Client: What is the target?

Consultant: A bacterial pseudouridine synthase, or possibly one domain of it, an enzyme that converts uridine in RNA to pseudouridine. Its site combines arginine-rich loops with nearby strands and a helix.

Client: Here is the target sequence: MEKIRLQKYFTDCKIMSRRAAESEIAAGKVTVNGAVASVGDKVDPAADVVIWNGKTLKYPAGEHVYIMLHKPRGYLTSMSDDRGRKCVSELVRGVGSRVYPIGRLDLNSEGLLLMTDDGELANLLTHPRHAVGKVYNVSVRGEITEEKLALLRAPMVIDGYETQGAEVSVIETHEGGGKLRITLYEGRNREIRKMCEQANLAVSRLCRVQIGEIKLDNLALGKWRVLDRAQIAYLNRLKTK

And the starting minibinder: YNYKAYGISPEIVEKMKNREKRIELFDEYRKKYGEKVKDFFEAFTLEDVELLDDEDIIDVLKSLIVEIQ

The two are predicted to dock like this:
């Protein structure tokens, strides 16, 4: 591998900030191949042995792949299906790595689906204690009234459990319906659809447009793109919480 | 399921359990409503509809009914 600055080695290992790494190096706490290192030293991440605070560090052997997909309706959130139904794996073959979904979207739902080969992140984000806000644009038929909005915002009993409540705002209204923005911090099966049905609103389209700080923006239906550096940094911060 | 919000009869729900009858119904809607349901059938071909499980087919039917209206 190409040599990198020693402080970058520490930040790439996710151990400490650049300033903290410089401080530890200046204090003589870091050795490279058995020799006390100096600030400004460069290392070969594949060949050199870096020891800090008595621990041999291991440089990440490669970078994970993180993408977003604008999932179309009609695709299962799965890598394969023994019945031959369409799966999101078909839409991401061009990525060049075997990415798999973080969480899921219903078959009849569209929008933002994160995918990665980072198993630690995928497991973390699907665990209830690490739930992030998920934002949906929900097109509905039926009269949108303040009474119905209040029902949607409050905890509801659905299939024998009580929901956590939701943030709900009106994007637009028109004759016979409108569009709502709904934020949830849980992801039970068909939850938004069941909530709307209980409020006597018929869902015509459901699109997830945001997961935590990551927005779908203008990504075209059925397309994917690699997450940018800021989005990856956000996801990596969730790993340390 | 709250079938009332979508105007779906119990008879139609029963037809969805039979793959041949569901295909016949969806094909009938495709022919009857044409351009109005074009986007739906781009997302769900008749072959796709055949393969759906009982819960998913009801969700998909609900979407089609809303697009007809």
């Amino acid at each position: 591998m190409e040599k990198i600055r020693l402080q970058k080695y520490f930040t790439d290992c996710k151990i400490m900030s650049r300033r903290a790494a410089e401080s530890e190096i200046a204090a003589g706490k870091v050795t490279v191949n058995g020799a006390v290192a100096s600030v400004g030293d460069k290392v070969d991440p594949a060949a050199d042995v870096v020891i800090w605070n008595g621990k041999t560090l291991k440089y990440p052997a490669g970078e994970h792949v993180y993408i977003m997909l604008h999932k179309p309706r009609g695709y299962l959130t799965s890598m394969s299906d023994d019945r031959g139904r369409k799966c999101v794996s078909e839409l991401v073959r061009g990525v060049g790595s075997r990415v798999y979904p973080i969480g899921r979207l219903d078959l009849n739902s569209e929008g933002l689906l994160l995918m990665t080969d980072d198993g630690e992140l995928a497991n973390l984000l699907t665990h209830p204690r690490h739930a992030v806000g998920k934002v949906y644009n929900v097109s509905v038929r039926g009269e949108i009234t303040e009474e119905k909005l209040a029902l949607l915002r409050a905890p509801m009993v659905i299939d024998g459990y009580e929901t956590q409540g939701a943030e709900v705002s009106v994007i637009e209204t028109h004759e016979g319906g409108g569009k709502l923005r709904i934020t949830l911090y849980e992801g039970r099966n068909r939850e938004i659809r069941k909530m709307c049905e209980q409020a006597n609103l018929a869902v015509s389209r459901l699109c997830r447009v945001q997961i935590g700080e990551i927005k779908l923006d203008n990504l075209a239906l059925g397309k994917w793109r690699v997450l940018d550096r800021a989005q990856i940094a956000y996801l990596n911060r969730l790993k340390t919480k | 399921y709250n079938y009332k919000a979508y105007g779906i009869s119990p008879e139609i729900v029963e037809k969805m359990k039979n793959r041949e009858k569901r295909i016949e119904l969806f094909d009938e809607y495709r022919k009857k409503y044409g351009e109005k349901v074009k986007d739906f059938f781009e997302a769900f071909t008749l072959e796709d509809v055949e393969l759906l499980d009982d819960e998913d087919i009801i969700d998909v039917l609900k979407s089609l009914i809303v697009e007809i209206q």

Consultant: The binder has 69 residues, so higher numbers always belong to the target. Each step is compared with the template, the best design so far. All structures and outcomes here are computed, and real binding may differ.

Client: What about valine 13 to isoleucine, glutamate 35 to lysine and valine 66 to threonine?

Consultant: Only Val66, in the binder's last helix, has steady target contacts, against Arg141 and Ser204. The trio ranks better and becomes the template. Thr66 adds a backbone hydrogen bond with Arg141 and touches Ala202, while binder Ala5 settles against Asn200 and Ala202. No single edit can take the credit.

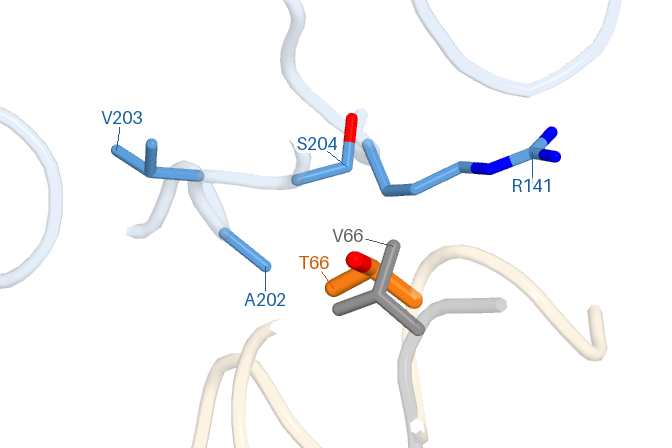
Valine 66 to threonine near Arg141, Ala202 and Ser204, with the old side chain gray, the new orange and target residues blue. Each close-up shows one of several predicted models, with close polar atoms joined by dashes; only those that persist from model to model count as bonds in the text.

Client: And alanine 43 to threonine, aspartate 53 to phenylalanine and aspartate 56 to threonine?

Consultant: Ala43's backbone hydrogen-bonds to the target's Lys86, Asp53 grazes Arg83, and Asp56 rests on Leu107. This ranks far worse. Thr43 only brushes Arg73 and Gly74, and the other two make no lasting contact. Removing acids beside so positive a surface is a plausible cause.

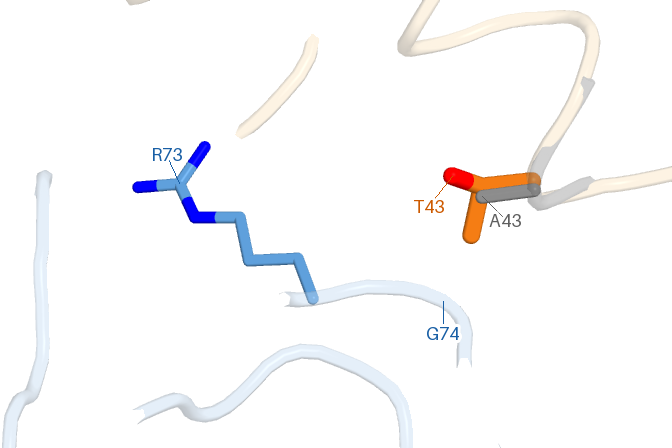
Alanine 43 to threonine near Arg73 and Gly74, with the old binder superimposed on the new pose.

Client: What does phenylalanine 44 to methionine do?

Consultant: This loop residue lies against the target's Arg73, Gly74 and Asn108. The edit is predicted to be neutral, so the template stands. Met44 just skims Gly74 and Leu107, while binder Asp53 gains salt bridges to Arg83 and Arg85. The ring seems dispensable, or its loss is offset.

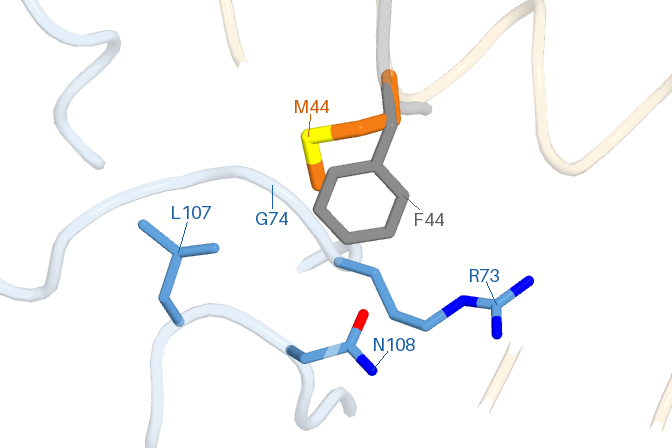
Phenylalanine 44 to methionine beside Arg73, Gly74, Leu107 and Asn108.

Client: How about leucine 52 to phenylalanine?

Consultant: Leu52, in the loop before the last helix, touches the target's Leu107. The edit is expected to help and joins the template. Phe52 keeps that contact, and neighboring Asp53 pairs with Arg83 and Arg85. The larger ring may cover this hydrophobic spot better, since those salt bridges also appear with Met44 without any benefit.

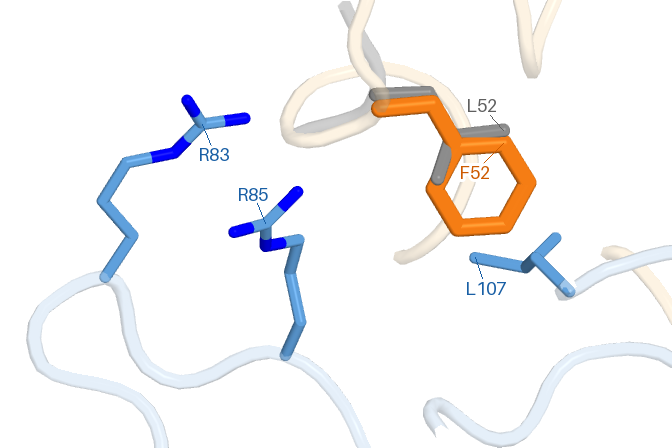
Leucine 52 to phenylalanine near Arg83, Arg85 and Leu107.

Client: Suppose we take glutamate 55 to aspartate, lysine 62 to histidine and glutamate 67 to arginine?

Consultant: These last-helix residues form salt bridges with the target's Arg190, Glu197 and Arg73, respectively. The predicted effect is strongly negative. Asp55 and His62 lose their partners, and Arg67 puts positive charge beside Arg73. Broken charge pairing probably explains it, though the edits' shares are unknown.

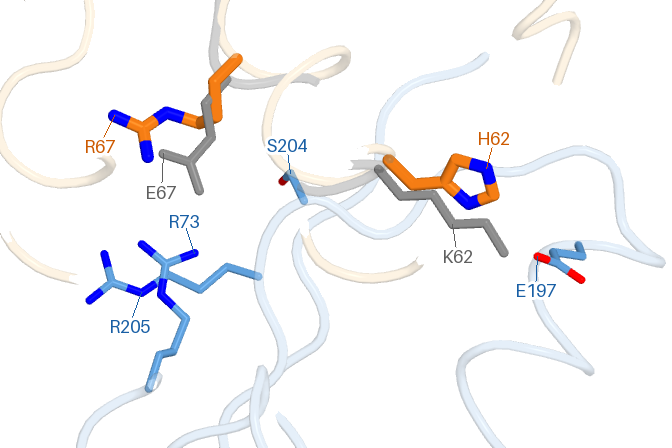
Glutamate 67 to arginine and lysine 62 to histidine, with Arg73, Glu197, Ser204 and Arg205.

Client: And serine 63 to tyrosine?

Consultant: From the same helix, Ser63 hydrogen-bonds to the target's Asn108 and the backbone of Ser204. The design ranks worse. Tyr63 reaches widely, touching Arg73 and Val203 and bonding to Arg193, but binder Asp59 loses its backbone bond to Asn108 and its snug fit against Arg190. The ring may crowd its neighbors out of place.

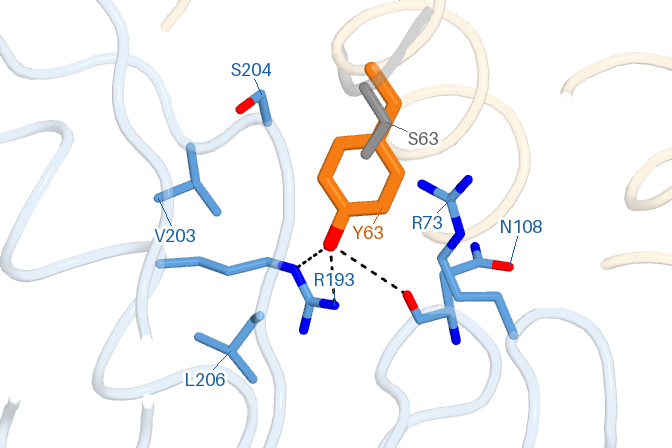
Serine 63 to tyrosine among Arg73, Asn108, Arg193, Val203 and Ser204.

Client: What if we revert threonine 66 to valine?

Consultant: Thr66 sits against the target's Arg141, Ala202 and Ser204, with a backbone bond to Arg141. The ranking hardly moves, and threonine stays. Val66 keeps the packing without that bond, suggesting that the small branched shape matters more than the hydroxyl.

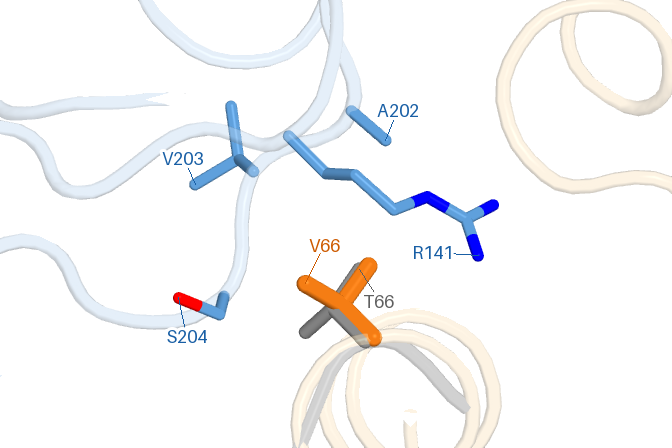
Threonine 66 to valine beside Arg141, Ala202 and Ser204.

Client: And lysine 4 to tyrosine with threonine 66 to glutamate?

Consultant: Lys4, in the opening loop, grazes the target's Asn200, and Thr66 sits as just described. The pair is predicted to diminish binding sharply. Tyr4 still only grazes Asn200, while Glu66 gains a salt bridge with Arg141, and binder Ala5 loses Leu201. Glutamate may be too long here, but the tyrosine could also be responsible.

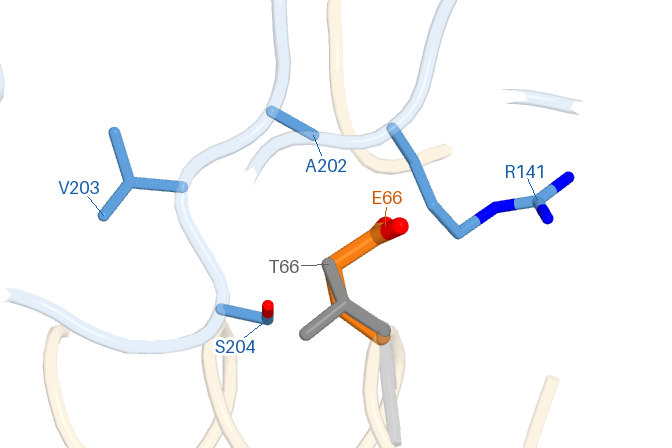
Threonine 66 to glutamate beside Arg141, Ala202 and Ser204.

Client: How do asparagine 2 to leucine and aspartate 53 to glutamate fare?

Consultant: Asn2 lightly touches the target's Glu197, and Asp53 bridges Arg83 and Arg85. Together the edits are expected to hurt. Leu2 leans on Glu197, Glu53 keeps the salt bridges, and Ala5 again loses Leu201. These contacts offer no clear explanation.

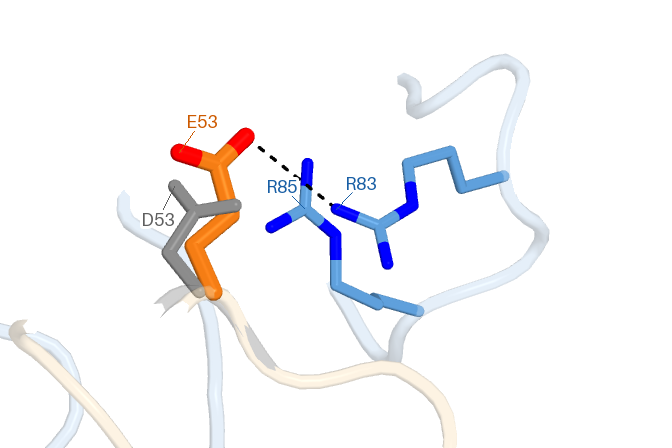
Aspartate 53 to glutamate with Arg83 and Arg85.

Client: What about tyrosine 6 to asparagine?

Consultant: Tyr6, in the opening loop, lies against the target's Glu197 and Ala202 and hydrogen-bonds to Val203's backbone. The predicted effect is neutral, leaving the template unchanged. Asn6 and Ala5 lose their hold, but binder Tyr1 meets Arg141 and bonds to Asn200. The loop apparently compensates with another grip.

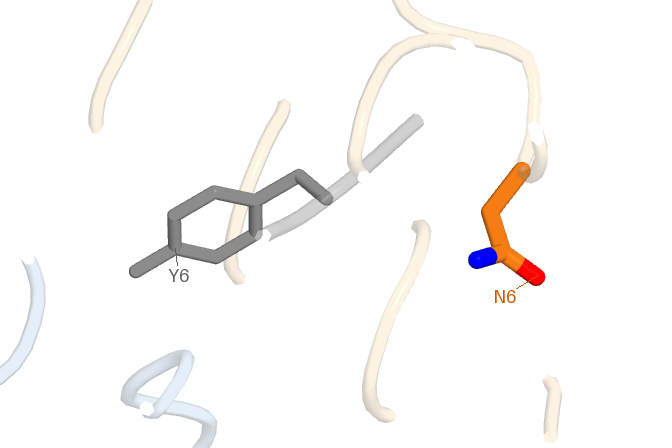
Tyrosine 6 to asparagine, with the old binder superimposed on the new pose and no target residue near enough to draw.

Client: And leucine 51 to asparagine with glutamate 67 to aspartate?

Consultant: Leu51, in the fourth helix, rests on the target's Arg85 and bonds through its backbone to Arg83. Glu67 pairs with Arg73. This is predicted to be highly deleterious. Asn51 keeps the same contacts, while the shorter Asp67 switches to Arg205. Losing the Arg73 bridge may be costly, as may losing leucine's hydrophobic bulk.

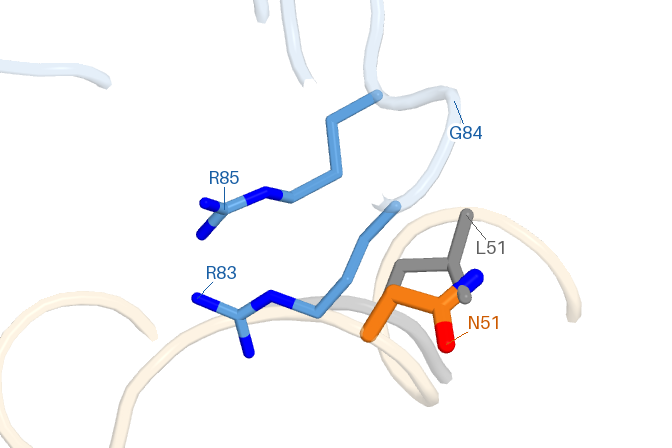
Leucine 51 to asparagine beside Arg83, Gly84 and Arg85.

Client: What about arginine 22 to methionine and glutamate 50 to lysine?

Consultant: They sit in the binder's second and fourth helices, neither in steady contact with the target. The pair ranks better and is carried into the template. The new residues make no steady contact either, so the interface doesn't explain the gain. An effect on the binder's own fold is possible.

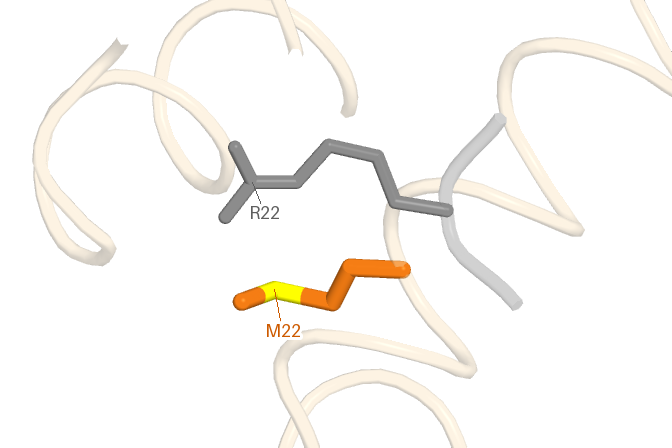
Arginine 22 to methionine, with no target residue near enough to draw.

Client: Suppose we combine lysine 4 to glutamate, alanine 5 to leucine and serine 63 to aspartate?

Consultant: Lys4 brushes the target's Asn200, Ala5 nestles against Asn200, Leu201 and Ala202, and Ser63 bonds to Asn108 and Ser204. The predicted effect is negative. Glu4 loses contact, Leu5 also reaches Glu197, and Asp63 trades its hydrogen bonds for a salt bridge with Arg193. Binder Asn2, Tyr6 and Asp59 lose hydrogen bonds too, so the larger side chains may disturb a close fit.

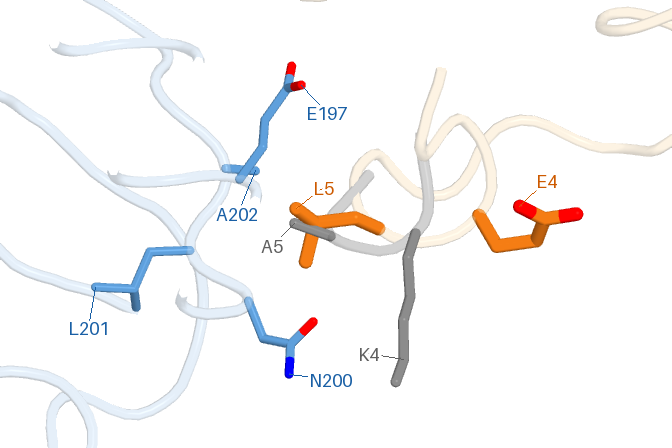
Alanine 5 to leucine and lysine 4 to glutamate, with Glu197, Asn200, Leu201 and Ala202.

Client: And phenylalanine 44 to isoleucine?

Consultant: Phe44 still covers the target's Arg73, Gly74 and Asn108. The design ranks about level, so phenylalanine remains. Ile44 gives up Asn108, while binder Ala43 picks up Arg73 and Lys86. As with methionine, another hydrophobic side chain seems adequate.

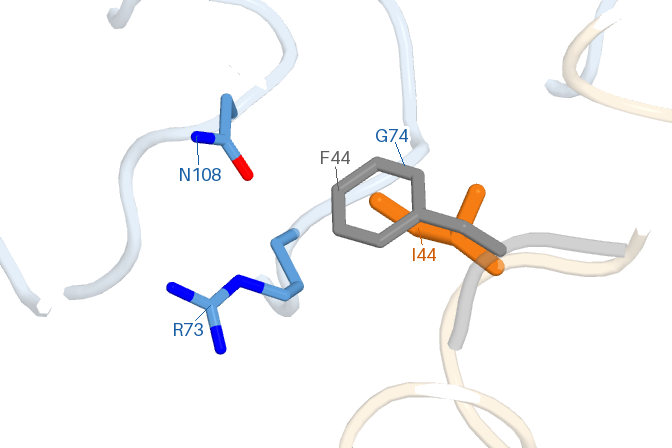
Phenylalanine 44 to isoleucine beside Arg73, Gly74 and Asn108.

Client: How about tyrosine 6 to leucine?

Consultant: Tyr6 touches the target's Ala202 and hydrogen-bonds to Glu197 and Val203's backbone. The edit is predicted to diminish binding. Leu6 keeps only Ala202, and Asn2 and Ala5 lose contacts. Asparagine also gives up tyrosine's bonding without penalty, so the difference may be that Tyr1 gains no compensating grip here.

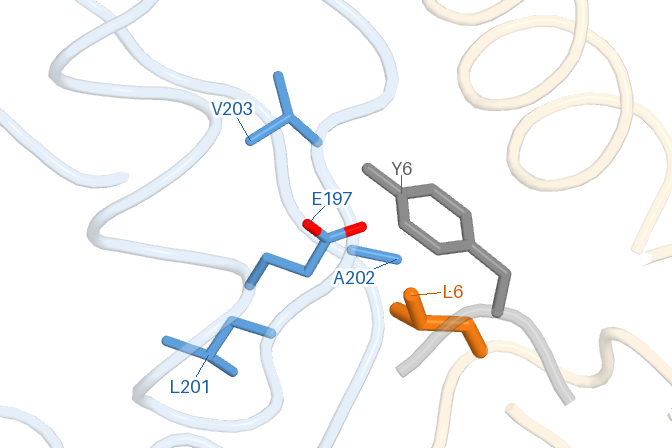
Tyrosine 6 to leucine near Glu197, Leu201, Ala202 and Val203.

Client: And glutamate 55 to tryptophan with aspartate 56 to phenylalanine?

Consultant: Both acids pair with the target's Arg190, and Asp56 also touches Leu107. The result ranks worse. Trp55 finds no steady partner, Phe56 keeps only Leu107, and Asp53 loses Arg85. Aromatic bulk seems a poor replacement for charge here.

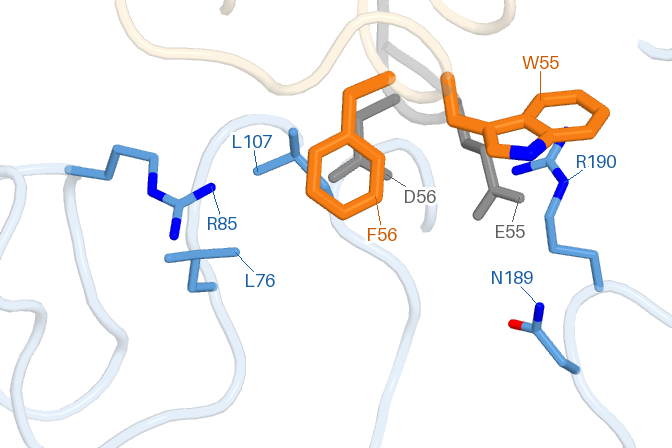
Aspartate 56 to phenylalanine and glutamate 55 to tryptophan, near Arg85, Leu107 and Arg190.

Client: Which design ranks best overall?

Consultant: The template from step twelve, carrying Ile13, Met22, Lys35, Lys50, Phe52 and Thr66. It ranks far better than the start, with a confidently predicted interface.

Its sequence is: YNYKAYGISPEIIEKMKNREKMIELFDEYRKKYGKKVKDFFEAFTLEDVKLFDDEDIIDVLKSLITEIQ

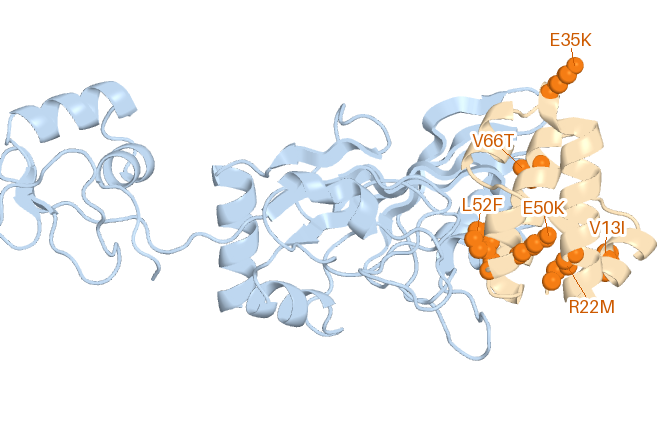
The final complex, with the target pale blue, the binder pale orange and side chains differing from the start as orange spheres.

Client: So what does this target want from a binder?

Consultant: The predictions favor acids facing its positive residues: binder Asp48 at Lys86, Asp53 at Arg83 and Arg85, Glu55, Asp56 and Asp59 around Arg190, and Glu67 at Arg73, with Lys62 answering the target's Glu197. Much of that evidence comes from combined edits, and Asp48 and Asp59 are untested.

They also favor phenylalanine at binder position 52 against Leu107, a hydrophobic residue at 44, serine at 63, and threonine or valine at 66. In the opening loop, Ala5 and Tyr6 fit the target's Glu197 to Val203 stretch, though asparagine is tolerated at 6.

They argue against stripping the acids, shortening or reversing Glu67, putting leucine at 6, or enlarging Ser63. An extra contact or salt bridge does not by itself make a design rank better.